# Tuning a minibinder against an actinomycete kinase

The starting design was a helical minibinder of 65 residues, modelled with its first two helices lying against a kinase from Actinomycetes.

Target sequence, possibly one domain of the kinase: MTLVVMSGLPGSGKSTVASALARGLGCAVVSVDTVERGLHDAGVDPTQPLGLAAYAVANRVVAVQLALGHSVVADAVNAHPDARRAWLDLAQEHGHEVVVLEVRCSDEALHRGRLESRGHELRVVPWERVQDLRASWTPWPVPTTVIDTTDPLTADEAARIVLAQLTG

Starting binder: METIFQRNYRRVSRLLRDVDPLGRAEVADYIWKDGKSTEKAFKKLGKNPKHREGIKKALKRLREE

In silico complex, binder last:
């Protein structure tokens, strides 16, 4: 059973890859962005750190999947080292294999176009923030598999990438 | 037993105790969502004159950690 942890900049195609992978594996996606939207829509006080809260809630929801012996895809930017460590610790705690997929779009114009054309109603992410995230991005403390979305990725290809990590 | 999330929340709250709760939430987002180091996140908030004095104290506390 595998915890697949997505990581990557906004607009990189991360959630598209996560969905394709989950369909190919037949498992759930738990998205931090979805949790954060739910907290916001429920009227949680904006003086609370909703981003941190969303990671904490998503971690708990993923833990239920791991306890059931299910594979699961955790979908988040995962820029903060402690966010990364929390996923790795969770997988180790439940004796699951972990695969980290770093999603990027190496064509900068395409990446920016994707970001700017998206209809994200909760929060607009300006290109400058993506550049700030890229500038401060640090390596994961474990080996990762890189997926470049400049070329399309099918669900079967995503599933094969994860399977190769498990056998490899 | 204290989770990684509780530890991070308490550290930010301690360092930024002279900053109002909304400013603390903004810094938490700079760190967790934008990937800024603690120091860069404090400096970004400190560009707002409302937070200048609270951020000066927070930066001092950070250096003493």
């Amino acid at each position: 059973m595998t915890l697949v942890v997505m990581s990557g900049l906004p607009g990189s195609g991360k959630s598209t890859v996560a969905s394709a992978l989950a369909r190919g594996l037949g498992c759930a996606v738990v998205s931090v962005d979805t949790v954060e939207r739910g907290l916001h829509d429920a009227g949680v006080d904006p003086t609370q750190p909703l981003g941190l809260a969303a990671y904490a809630v998503a971690n708990r929801v993923v833990a239920v999947q791991l306890a059931l012996g299910h594979s699961v895809v955790a979908d988040a930017v995962n820029a903060h080292p402690d966010a990364r460590r929390a996923w790795l610790d969770l997988a180790q705690e439940h004796g699951h294999e972990v695969v980290v997929l770093e999603v990027r779009c190496s064509d900068e114009a395409l990446h920016r176009g994707r970001l700017e054309s998206r209809g994200h109603e909760l929060r607009v992410v300006p290109w400058e923030r993506v550049q700030d995230l890229r500038a401060s991005w640090t390596p994961w403390p474990v080996p990762t598999t890189v997926i470049d979305t400049t070329d399309p990725l099918t669900a079967d290809e995503a599933a094969r990438i994860v399977l190769a990590q498990l056998t490899g | 037993m204290e989770t990684i999330f509780q530890r991070n929340y308490r550290r930010v709250s301690r360092l930024l105790r002279d900053v109002d709760p909304l400013g603390r939430a903004e810094v938490a987002d700079y760190i967790w969502k934008d990937g800024k180091s603690t120091e860069k996140a404090f400096k970004k908030l400190g560009k707002n004159p409302k937070h200048r004095e609270g951020i000066k104290k927070a930066l001092k506390r950070l250096r003493e950690e």

On binder helix 1, Ile4 and Phe5 covered a helical patch of the target that included Leu52, Tyr55 and Ala86, while Asn8 hydrogen-bonded to target Asp82. Helix 2 ran from the target loop around Thr47 toward a charged area, setting binder Trp32 against target Leu52 and Tyr55 on the way.

All structures and effects described here were computed by comparing predicted complexes, and none was measured. Each round made one replacement in the parent, the best design up to that point.

## Round 1: I31M

I31M outperformed the starting design in silico and became the parent. This helix 2 position only grazed target His80, whether as isoleucine or methionine. Elsewhere, binder Ala28 gained contact with target Pro49, while binder Trp32, Gly35 and Lys36 lost their links to target His80, Ser136 and Asp132, respectively. These mixed changes did not readily explain the improvement.

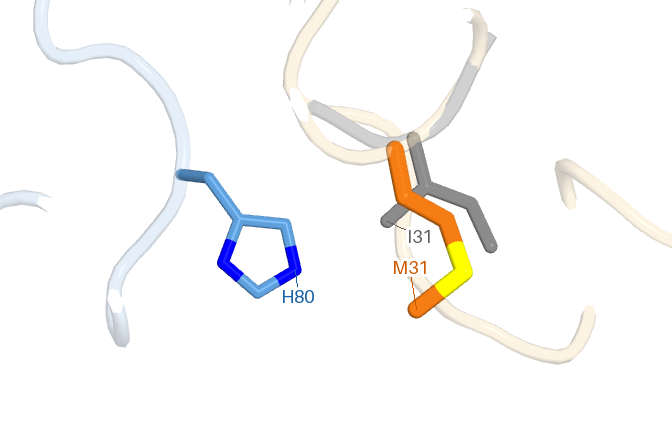
I31M beside target His80, with the old side chain in gray, the new one in orange and the target in blue. Throughout, dashed lines are the polar contacts of just the one model drawn; only those that persist from model to model count as bonds in the text.

## Round 2: F5D

F5D was predicted to bind far worse than the parent. Phe5 had nestled among target Leu52, Tyr55, Ala56, Asn59 and Ala86, and with aspartate there the model could not place the binder reliably. A short, charged side chain probably could neither fill this largely nonpolar site nor make up for the water it would have to shed.

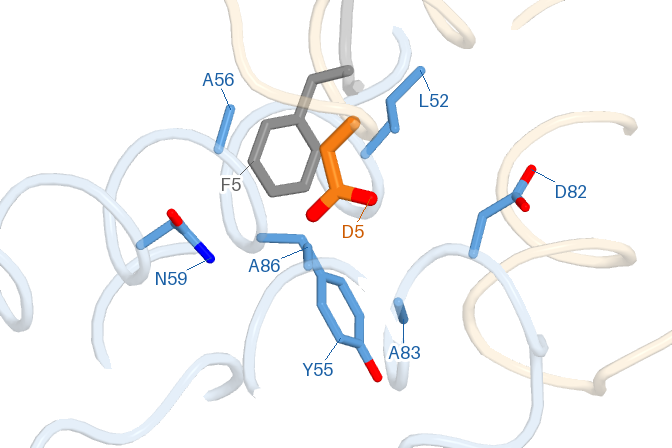
F5D among target Leu52, Tyr55, Ala56, Asn59 and Ala86.

## Round 3: I4K

I4K was expected to reduce affinity sharply and was dropped. Isoleucine had rested against target Asp82, Arg85 and Ala86, whereas lysine kept only Arg85. Binder Ala28 also lost contact with target Pro49. The site seemed to suit a compact, branched hydrocarbon, and a positive charge beside arginine may have added to the cost.

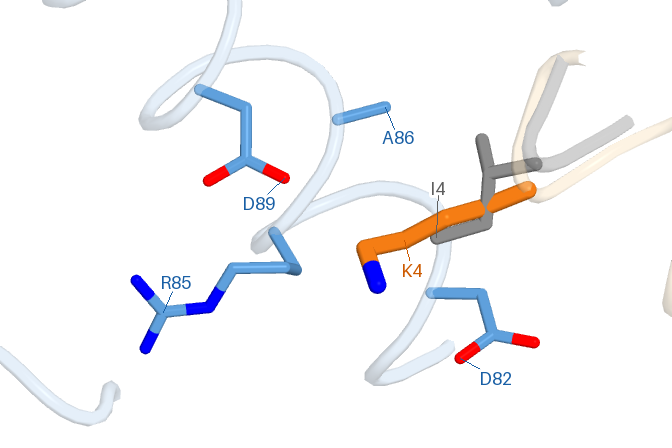
I4K facing target Asp82, Arg85, Ala86 and Asp89.

## Round 4: D29P

With D29P, the design was much less likely to bind, by the model, so Asp29 stayed. In the parent it had hydrogen-bonded to the backbone of target Gly51, whereas proline touched target Arg123. Helix 1 gained contacts, but binder Pro21 and Leu22 left target Thr47, and binder Lys33 lost its packing against target Glu36. Proline lacks the backbone NH that helices rely on and may have disturbed how helix 2 sat.

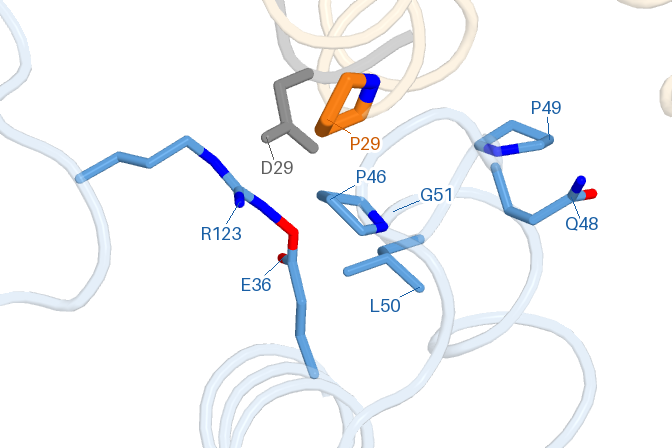
D29P near target Gly51 and Arg123, with the old binder laid onto the new pose.

## Round 5: K40Q

K40Q was predicted to bind better and joined I31M in the parent. Neither lysine nor glutamine at this helix 3 position made lasting contact with the target, although binder Met31 now sat more firmly against target His80. The benefit was presumably indirect, and its cause remained unclear.

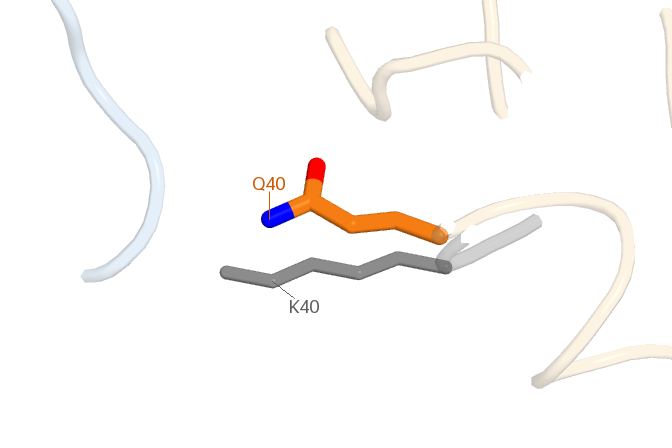
K40Q, with no target residue close enough to be drawn.

## Round 6: K33S

K33S underperformed the parent in silico by a wide margin. On helix 2, Lys33 had formed a salt bridge with target Glu36 and leaned on target Gly51, but serine merely brushed target Arg123. A new salt bridge from binder Asp29 to that arginine did not compensate, suggesting that lysine's reach and charge mattered here.

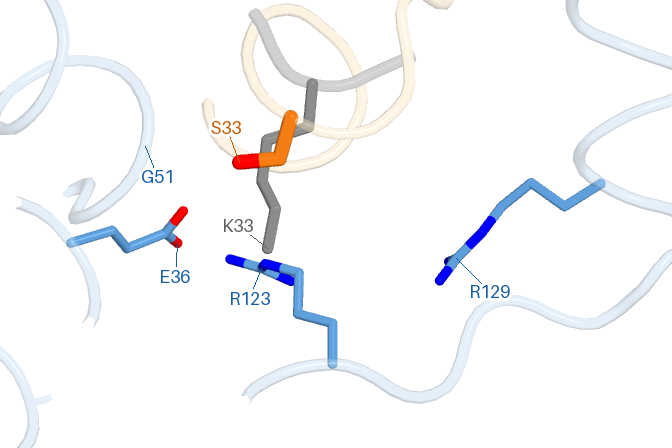
K33S with target Glu36, Gly51, Arg123 and Arg129.

## Round 7: W32F

The W32F variant was expected to be a weaker binder and was set aside. Phenylalanine met the same target residues as tryptophan: Leu52, Tyr55, Asp82 and Ala83. Nearby, binder Asp29 gained a hydrogen bond to the target Gly51 backbone, while binder Ala28 lost target Pro49. The smaller ring may have filled the same site less completely.

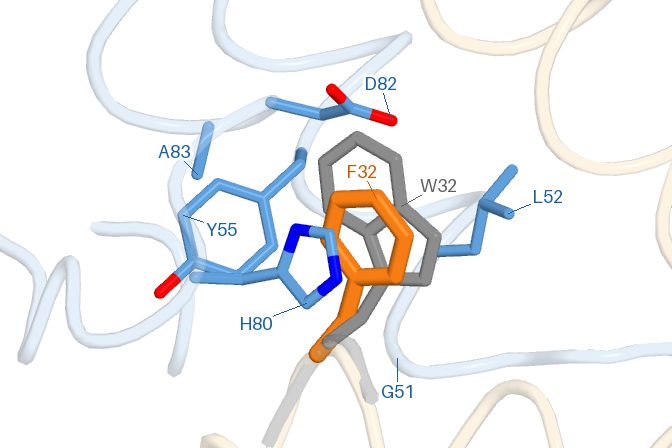
W32F against target Leu52, Tyr55, Asp82 and Ala83.

## Round 8: F5Y

F5Y was predicted to bind much worse, and phenylalanine was retained. Tyrosine kept most of the old neighbours but traded target Asn59 for Ala83. Binder Met31 also loosened from target His80, and binder Asp29 came near the like charge of target Glu36. As with aspartate, a polar group seemed unwelcome here, and the added hydroxyl may have forced the ring to shift.

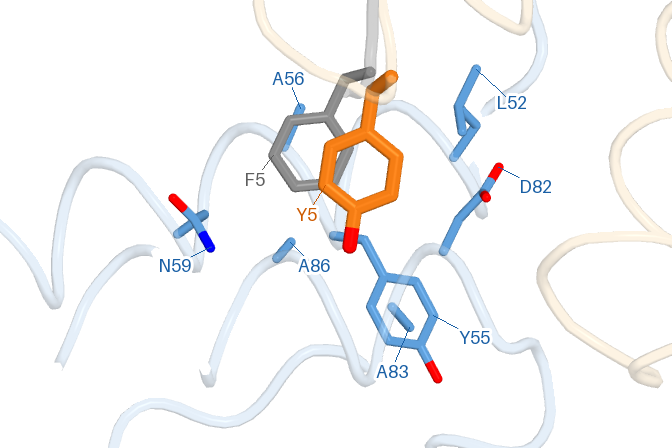
F5Y among target Leu52, Tyr55, Asn59, Ala83 and Ala86.

## Round 9: N8R

By the model, N8R made the design far less likely to bind than the parent. The hydrogen bond from helix 1 to target Asp82 became a salt bridge, but binder Ala28 lost target Pro49 and binder Asp29 approached target Glu36. Arginine offered a complementary charge, yet it was perhaps too long for a gap that asparagine already spanned.

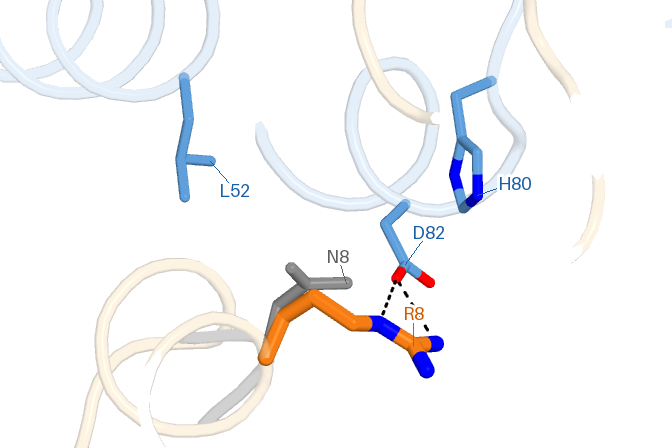
N8R near target Leu52, His80 and Asp82.

## Round 10: G35L

G35L heavily underperformed in silico and was discarded. In the loop after helix 2, glycine had only skimmed target Ala79, His80 and Leu133, whereas leucine pressed against target Ala79, Leu133 and Trp137. The added packing did not account for the result. Glycine allows backbone angles that strain other residues, so the loop may have needed it. Binder Asp29 also drew close to target Glu36 again.

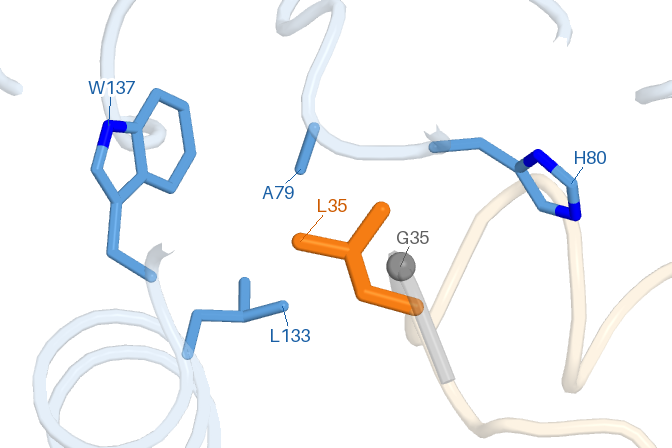
G35L beside target Ala79, His80, Leu133 and Trp137.

## Round 11: I4M

I4M was expected to reduce affinity, leaving the parent unchanged. Methionine kept target Asp82 and Ala86 but missed Arg85, and binder Ala28 and Met31 lost their packing against target Pro49 and His80. Together with I4K, this suggested that isoleucine's branched shape fitted better than a long, flexible chain, even an uncharged one.

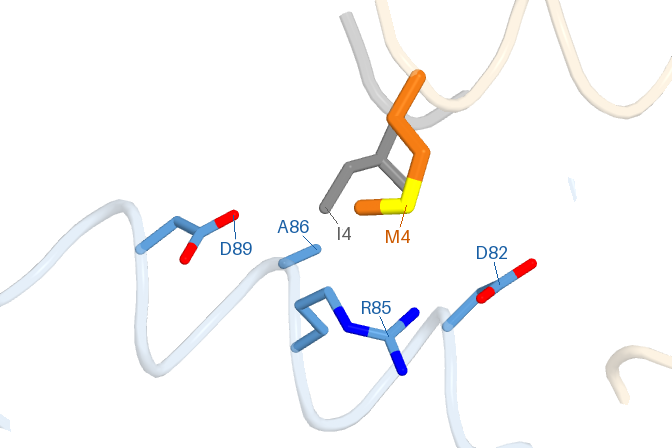
I4M facing target Asp82, Arg85, Ala86 and Asp89.

## Round 12: A25V

A25V was predicted to bind worse and was not kept. From helix 2, alanine had touched target Thr47, and valine extended that contact to Gln48 and Pro49. Contacts alone did not explain the decline. Valine may have crowded the target loop, and it also favors helices less than alanine does.

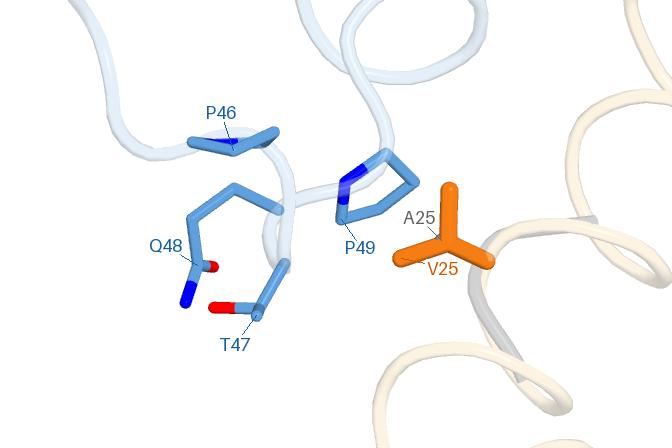
A25V along target Pro46, Thr47, Gln48 and Pro49.

## Round 13: A28F

A28F was expected to enhance affinity and was carried forward with I31M/K40Q. Alanine on helix 2 had reached only target Pro49, while phenylalanine kept that contact and added target Leu52, with nothing lost elsewhere. Aromatic rings sit well against proline and leucine, and this one probably filled spare nonpolar space between them.

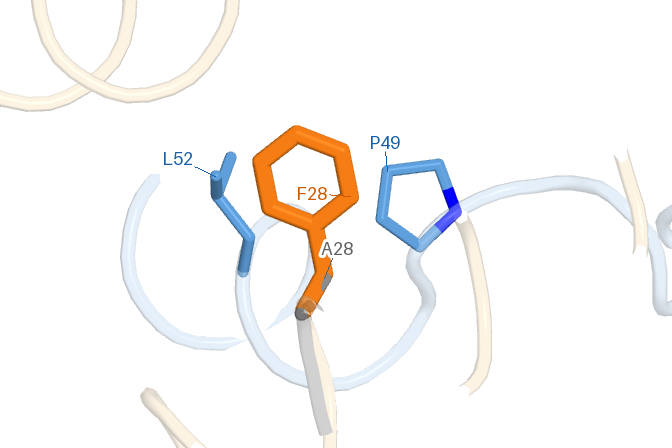
A28F with target Pro49 and Leu52.

## Round 14: R14K

R14K performed about the same as the parent in silico and was not adopted. Neither side chain at this helix 1 position engaged the target consistently. Binder Asp29 moved near target Glu36, but exchanging positive residues away from the interface appeared to matter little.

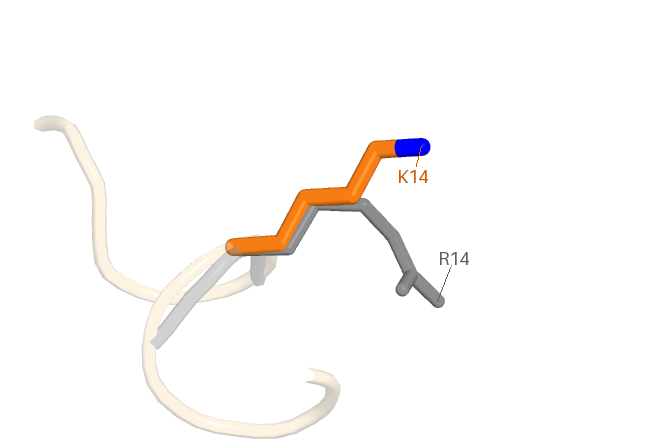
R14K, with no target residue near enough to be shown.

## Round 15: D34E

Predicted affinity was essentially unchanged by D34E, so aspartate stayed. At the end of helix 2, both acids lay against target Arg129 and formed a salt bridge with it. The flexible arginine could presumably accommodate either length.

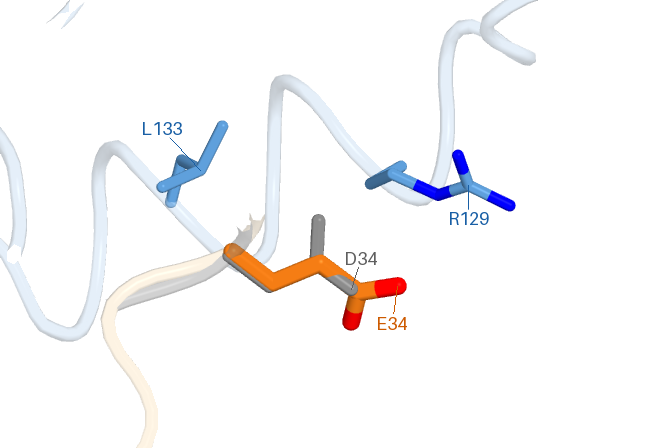
D34E beside target Arg129 and Leu133.

## Round 16: L22Y

L22Y was predicted to bind about as well as the parent, which was retained. Near the start of helix 2, tyrosine kept leucine's contact with target Thr47 and added Pro46, while binder Asp29 neared target Glu36. Extra contact at this edge of the interface seemed to bring little net benefit.

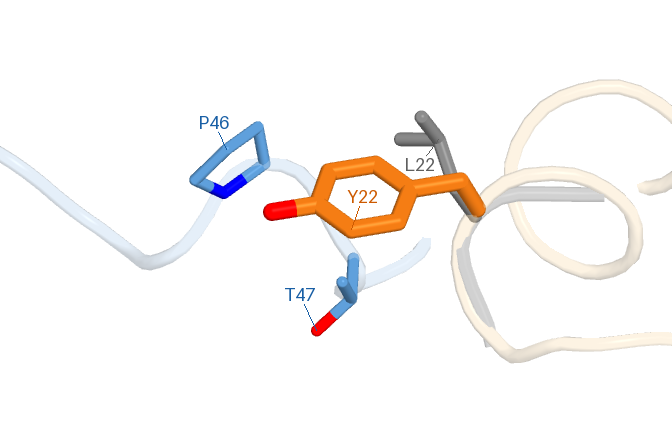
L22Y next to target Pro46 and Thr47.

## The final design: I31M/A28F/K40Q

The best design combined I31M/A28F/K40Q. It was expected to be a far stronger binder than the starting design, and its interface was predicted with confidence.

Final binder: METIFQRNYRRVSRLLRDVDPLGRAEVFDYMWKDGKSTEQAFKKLGKNPKHREGIKKALKRLREE

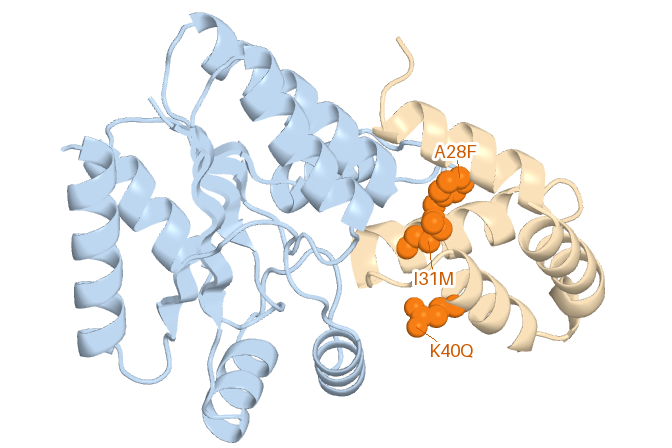
The final complex, with the target in pale blue, the binder in pale orange and the I31M/A28F/K40Q side chains as orange spheres.

## What this target wants from a binder

The predictions favored a nonpolar core with closely fitted shapes. Binder Phe5 covered target Tyr55, Ala56, Asn59 and Ala86, binder Trp32 lay against target Leu52 and Tyr55, and binder Phe28 spanned target Pro49 and Leu52. Branched Ile4 extended the binder's footprint to target Arg85. Methionine at binder position 31, beside target His80, and glutamine at 40, off the interface, were also preferred, for less obvious reasons.

Around that core, the model favored polar partners of suitable reach: binder Asn8 for target Asp82, binder Lys33 for target Glu36, and either acid at binder position 34 for target Arg129. Binder Ala25 and Gly35 fared better left small.

The predictions argued against polar groups at binder position 5, long flexible chains at 4 or 8, a smaller ring at 32, a short neutral residue at 33 and proline at 29. Touching more of the target was not enough by itself: added bulk helped at 28, made little difference at 22 and hurt at 25 and 35.